Mutating a minibinder against a bacterial MoaD/ThiS family protein

The target is a bacterial MoaD/ThiS family protein: MAKIVLTGNLRLYTGGVTELELDVGTIRNLIRKLRERYPDLPDSLEDELAVSIDGTLHQDDWFARIPPNSEVHLMPRIAGG

The starting minibinder is: PSPEEQNTETLRKLLHGLRREVRRSRDVAKLLDSINMRRGMLALMRKGKVTPSFARVADRFERRLARLEAIVRAR

Predicted structure:
């Protein structure tokens, strides 16, 4: 199980939920389970998201492993240039 | 790449993007929000294991955010 912390405008799509626990092994699995649970999430979610796994920031790394008991923060993607 | 190498590259990209935003926008509130978002990302990076080398990178990034914030607030 991983603790998922939702930040920013993502809370608008989850009805105000800010934290949840999900059994996920990769960022791809995380996104799939979020879409299943929150069907109002935008189709472009993968392109607009940054994910922190225990302090390591991932953008465009869908197969990054999420260790058990990780703290995962979801936040808006920041364009680098 | 190691987690700290990945985070170092992310900080470089975050700074580059912020400098571009500061050049292209007059929206002070949006720019300050963009700076604060970067501070939040850095805070998450500091919660993990950090080496002295990464701590120096993070400190430099923080100083550069402060400089850009001062520029934005002076507008």
């Amino acid at each position: 199980m991983a603790k998922i912390v939702l930040t920013g405008n993502l809370r608008l799509y989850t009805g105000g939920v800010t934290e949840l626990e999900l059994d996920v092994g990769t960022i791809r699995n995380l996104i799939r389970k979020l879409r299943e649970r929150y069907p109002d999430l935008p189709d472009s979610l993968e392109d607009e998201l940054a994910v922190s796994i225990d302090g390591t920031l991932h953008q465009d790394d869908w197969f990054a492993r999420i260790p058990p008991n990780s703290e995962v923060h979801l936040m808006p993607r920041i364009a680098g240039g | 790449p190691s987690p700290e190498e990945q985070n170092t590259e992310t900080l470089r990209k975050l700074l580059h993007g912020l400098r571009r935003e500061v050049r292209r926008s007059r929206d002070v509130a949006k720019l300050l929000d963009s700076i604060n978002m970067r501070r939040g990302m850095l805070a998450l990076m500091r919660k993990g294991k950090v080496t002295p080398s990464f701590a120096r990178v993070a400190d430099r990034f923080e100083r550069r955010l402060a400089r850009l914030e001062a520029i934005v607030r002076a507008r």

All structures and outcomes described here are computed predictions that no measurement has verified.

Round 1 tries R20D, and the predicted consequence is preserved binding. Arg20, on the binder's first helix, rests against the target's last residue, Gly81, whereas the shorter Asp20 makes no lasting contact. That contact therefore seems to add little. The starting design remains the reference, meaning the best design so far, from which each new variant is made.

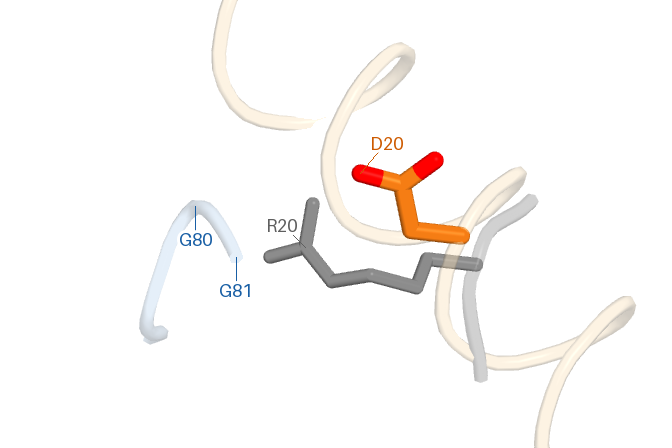
R20D beside target Gly80 and Gly81, with the old side chain in gray, the new one in orange and target residues in blue. Each close-up shows one of several predicted models, with close polar atoms joined by dashes; the description keeps to bonds found in a majority of the models.

With H16Q in place in round 2, the target is predicted to be engaged about as well as by the reference. Binder His16 only grazes target Gly80, and Gln16 has no stable partner. Binder Thr10 also slips off target Leu57, at no evident cost. The mutation is not kept.

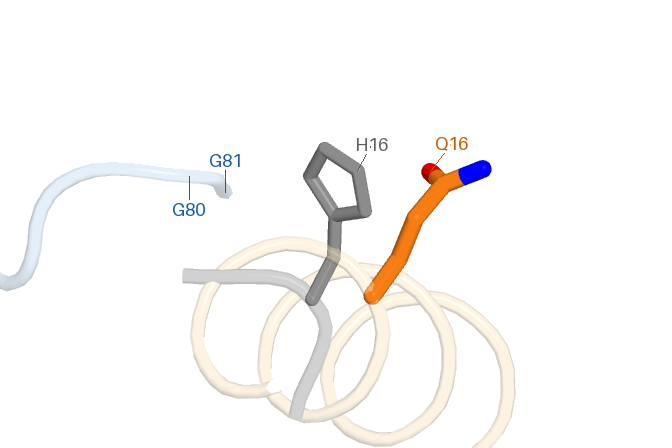
H16Q near target Gly80 and Gly81.

In round 3, there is reason to expect that G17Q+R20E makes binding weaker. In the reference, binder Gly17 brushes target Ala79 and Gly80, and Arg20 meets target Gly81. The variant cannot be placed reliably, so its contacts are unknown. Since position 20 tolerates an acidic aspartate, suspicion falls on Gln17 crowding the target's tail, though it is not tested alone. The reference stands.

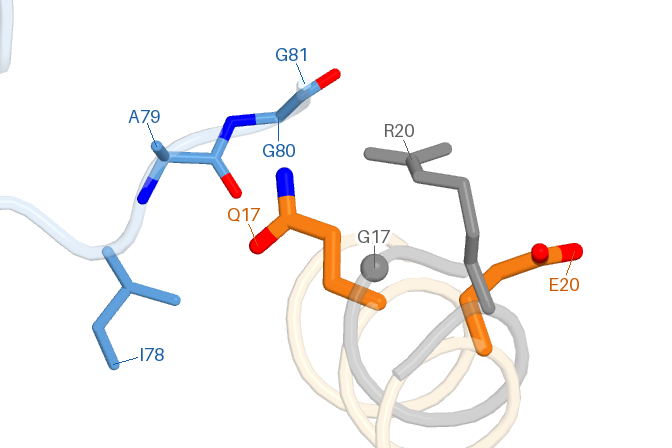
G17Q+R20E along target residues Ile78 to Gly81.

When it comes to Q6E+L14F+R20G in round 4, predicted binding gets much worse, and the variant is dropped. Binder Gln6 normally lies against target Thr56 and hydrogen-bonds to target His58 and the Leu57 backbone, while binder Leu14 and Arg20 meet target Ile78 and Gly81, respectively. No dependable arrangement emerges for the variant. Glutamate lacks glutamine's hydrogen-bond donor, and phenylalanine may be too bulky beside Ile78, but the blame cannot be apportioned.

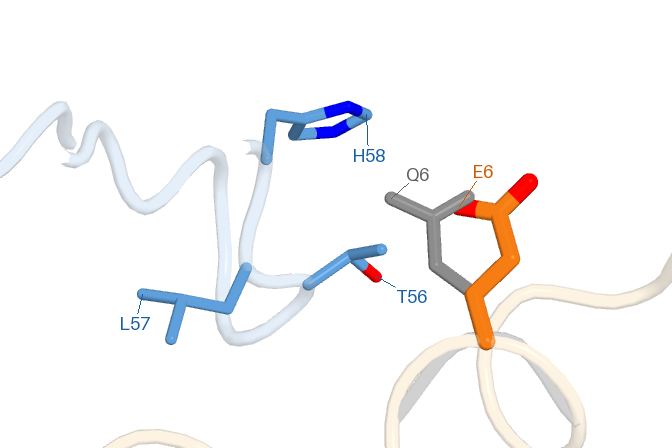
Q6E, overlaid on the reference pose, with target Thr56, Leu57 and His58.

Round 5 brings H16R+L44I, with binding preserved as the computed consequence. On the binder's second helix, Ile44 covers target His73 and Met75 as Leu44 does, suggesting that either branched hydrophobic side chain serves. Binder Arg16 gives up histidine's faint touch on target Gly80. The hydrogen bond from binder Gln6 to target His58 also goes, as does the contact of binder Thr10 with target Leu57. The reference is unchanged.

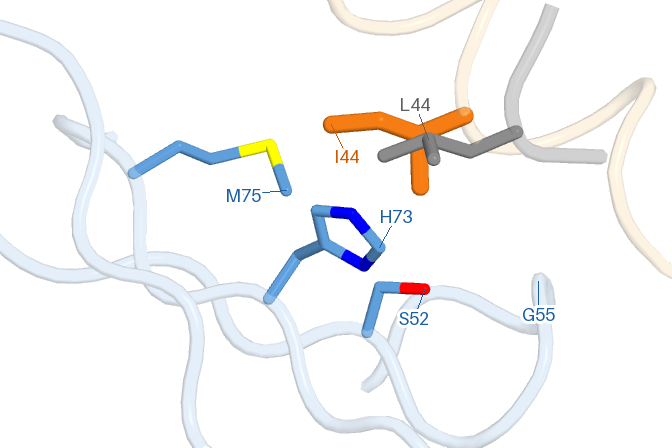
L44I with target Ser52, Gly55, His73 and Met75.

With K13Y+M37R+K47Y in round 6, the modelled target is engaged far less well than by the reference. Beforehand, binder Lys13 skims target Gly80, Met37 leans on target Ile78, and Lys47 forms a salt bridge with target Glu71. Afterwards, the binder's placement is uncertain. A charged arginine beside hydrophobic Ile78 is a plausible cause, although the tyrosines could contribute. None of these mutations is kept.

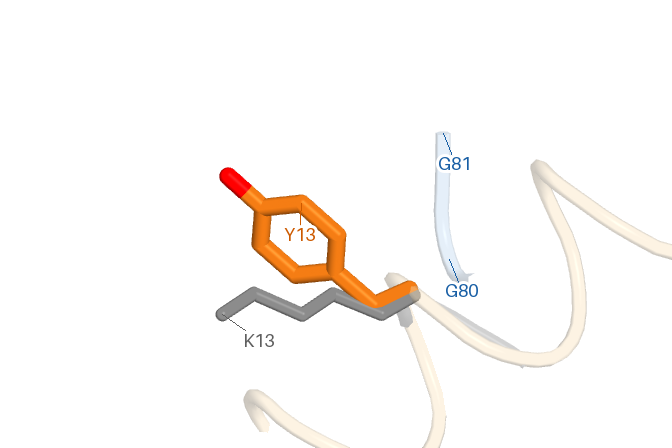
K13Y, overlaid on the reference pose, near target Gly80 and Gly81.

In round 7, T10L+R60D can be expected to make binding stronger. Binder Leu10 sits against target Leu57 as Thr10 does, but offers a larger, wholly nonpolar side chain that probably suits this neighbor better. Binder Leu44 also gains contact with target Ser52. Position 60, on the binder's third helix, has no persistent target contact with either residue, making T10L the likelier contributor. Both mutations enter the new reference.

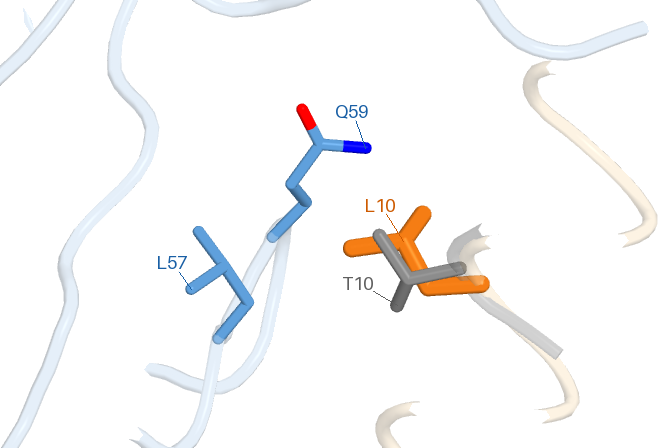
T10L beside target Leu57 and Gln59.

As for M41W in round 8, predicted binding falls sharply. Binder Met41 nestles among target Leu57, Met75 and Ile78, and with tryptophan there the complex has no trustworthy geometry. A flexible methionine can adapt to this hydrophobic patch, whereas a large, rigid ring system probably cannot fit. The reference keeps Met41.

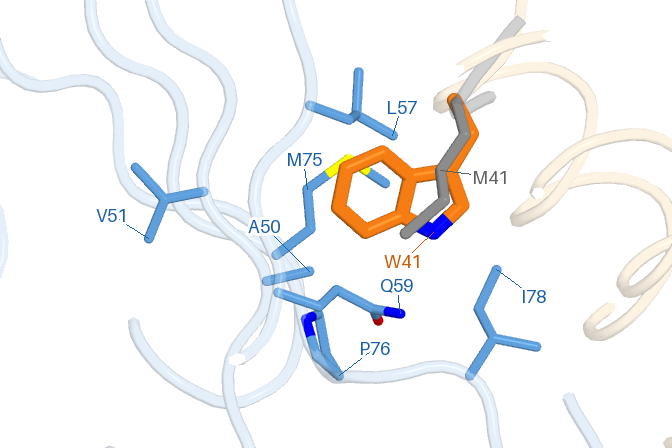
M41W among target residues including Leu57, Met75 and Ile78.

Round 9 tests K13Q+R38L, and the predicted consequence is greatly weakened binding. Binder Lys13 lightly touches target Gly80 and Gly81, and Arg38 lies along target Ile78. The variant's contacts cannot be read with confidence. Leucine might seem a natural partner for isoleucine, so arginine's reach or polar tip may matter, but the pair also removes two positive charges and neither mutation is isolated. Both are discarded.

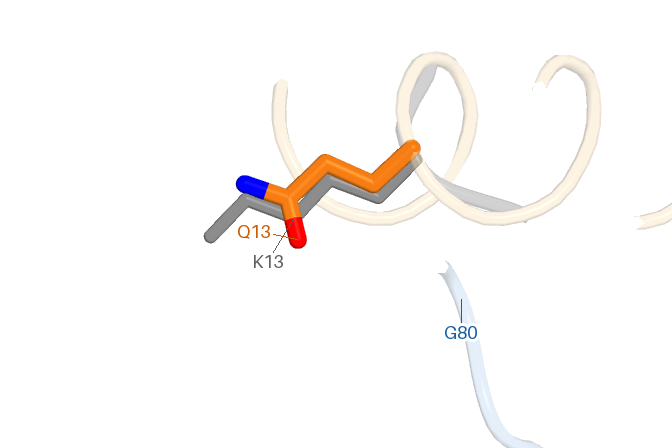
K13Q, overlaid on the reference pose, near target Gly80.

With N7T+K13F+R20K in round 10, the target is predicted to be held much more poorly than by the reference, which stays. Binder Asn7 hydrogen-bonds to the backbone of target Gly55 and Leu57. Binder Lys13 brushes the target's tail, and Arg20 by now both touches target Gly81 and hydrogen-bonds to its backbone. The variant finds no convincing placement. Threonine may be too short to replace asparagine's bonds, though the other mutations could also be responsible.

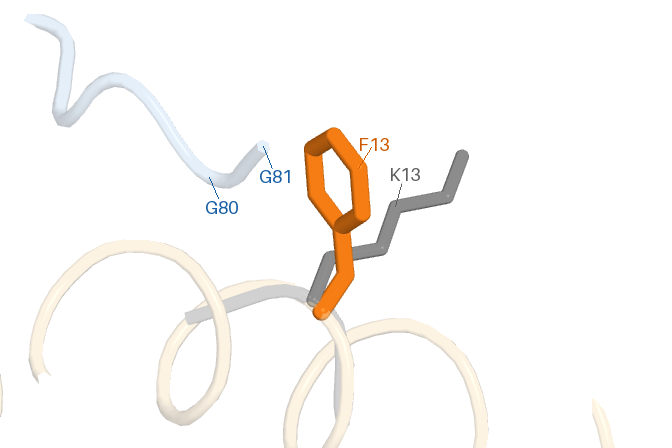
K13F, overlaid on the reference pose, near target Gly80 and Gly81.

In round 11, there is reason to expect that G40A makes binding much stronger. Binder Gly40 has no regular partner, whereas Ala40 just reaches target Met75. Binder Met37 gains contact with target Pro76, while Lys47 loses its salt bridge to target Glu71. So light a new touch hardly explains the gain; alanine also favors helices more than glycine does and may steady the second helix. This becomes the reference.

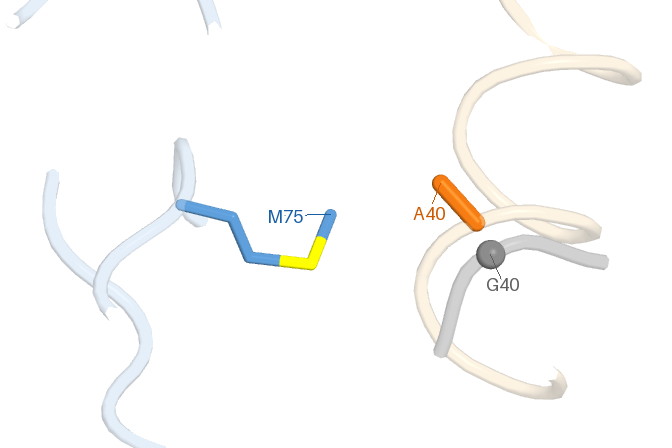
G40A next to target Met75.

When it comes to M37F in round 12, modelled binding gets far worse. Binder Met37 contacts target Pro76 and Ile78, while Phe37 settles against target Met75, Pro76 and Arg77. Binder Leu14, Arg38 and Met41 all lose Ile78 too, suggesting that the ring displaces the target's tail. Target Arg77 gains a salt bridge with binder Glu21 but also comes near the like charge of binder Arg38. The mutation is dropped.

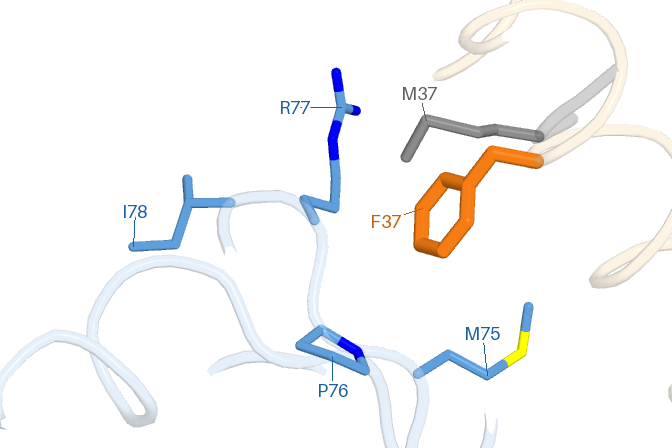
M37F with target Met75, Pro76, Arg77 and Ile78.

Round 13 introduces M37L+M41G+A66N, and the computed consequence is strengthened binding. Binder Leu37 retains target Pro76 and Ile78 and adds Met75. Binder Gly41 only skims the patch that methionine fills, Leu10 gains target Gly81, and position 66 on the third helix stays out of the interface. Leucine may fit better, or the room freed at position 41 may let the target settle, but these effects are not separated. All three mutations pass into the reference.

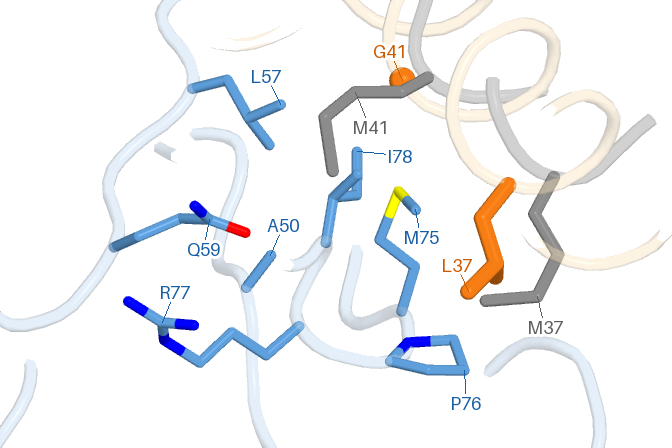
M37L+M41G with target residues including Leu57, Met75, Pro76 and Ile78.

With G48T in place in round 14, predicted engagement is far poorer than with the reference. Gly48, in a binder loop, grazes target Asp54 and Gly55, and Thr48 retains only Asp54. Binder Gln6 loses its hold on target Thr56 and His58, and the return of the salt bridge from binder Lys47 to target Glu71 does not compensate. The loop may need glycine's small size or backbone freedom. Gly48 stays.

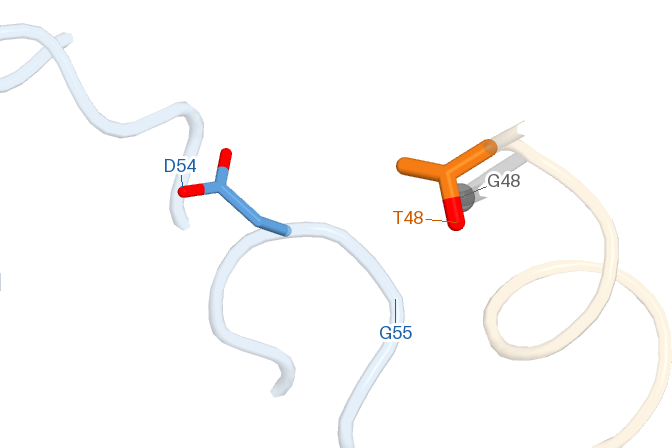
G48T beside target Asp54 and Gly55.

In round 15, D60R is expected to make binding neither stronger nor weaker. This restores the binder's original arginine, and neither residue keeps contact with the target. The result supports T10L as the source of the gain in round 7, although the surrounding design has since changed. The reference retains Asp60.

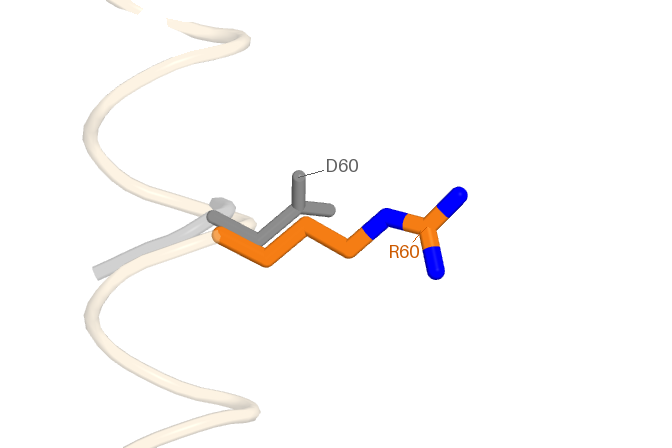
D60R, with no target residue close enough to be drawn.

As for L37I+L44S+M45S in round 16, predicted binding gets much worse. In the reference, binder Leu37 meets target Met75, Pro76 and Ile78, Leu44 covers target Ser52, His73 and Met75, and Met45 rests on target Leu57. The variant cannot be positioned with any certainty. The small, polar serines probably strip away needed hydrophobic surface, and isoleucine's different branching may also matter. The variant is set aside.

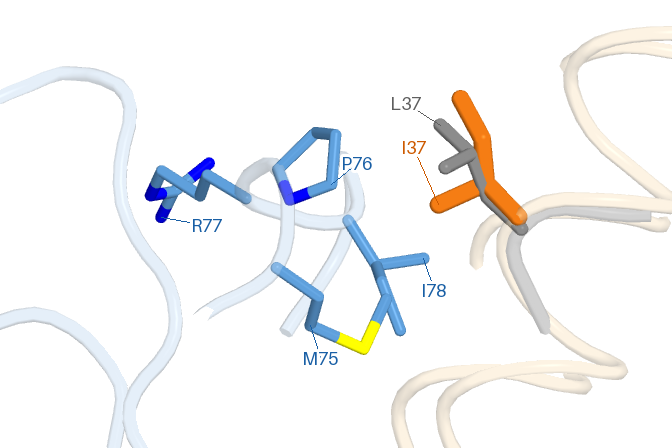
L37I, overlaid on the reference pose, with target residues Met75 to Ile78.

The best design overall comes from round 13 and carries T10L+M37L+G40A+M41G+R60D+A66N. It is predicted to bind far better than the starting design, with a confidently modelled interface: PSPEEQNTELLRKLLHGLRREVRRSRDVAKLLDSINLRRAGLALMRKGKVTPSFARVADDFERRLNRLEAIVRAR

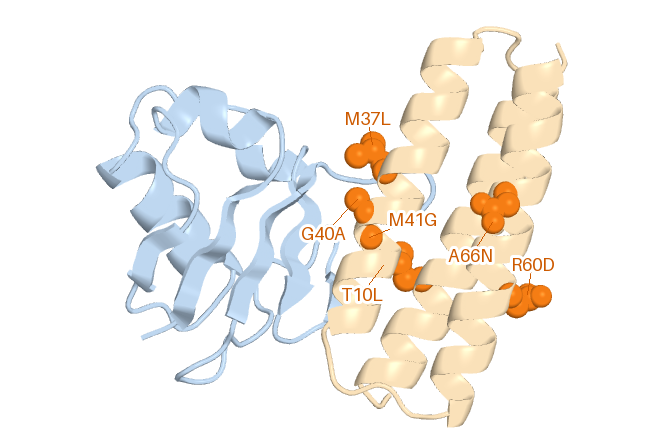
The whole final complex, with the target in pale blue, the binder in pale orange and side chains that differ from the start as orange spheres.

The predictions favor a binder that covers the target's hydrophobic Leu57, Met75 and Ile78 with medium-sized nonpolar side chains. Binder Leu10 and Met45 serve target Leu57, binder Leu14 and Leu37 serve target Ile78, and leucine or isoleucine at binder position 44 spans target His73 and Met75. Small residues suit the middle of the second helix, with alanine preferred to glycine at position 40 and glycine acceptable at 41, at least alongside Leu37. Glycine is also favored over threonine at loop position 48.

Around this core, the favored design keeps polar side chains that form hydrogen bonds: binder Gln6 to target His58, Asn7 to the target backbone at Gly55 and Leu57, and Arg38 to the target backbone at Ala79. These residues, like binder Lys13 and Gly17, change only in combinations, so their individual importance is uncertain. Binder positions 16, 20 and 60 tolerate the single mutations tried, and the salt bridge to target Glu71 appears dispensable. The predictions argue most directly against bulky aromatic rings at binder positions 37 and 41 and, more tentatively, against charged or small polar residues where the binder covers the target's hydrophobic patch.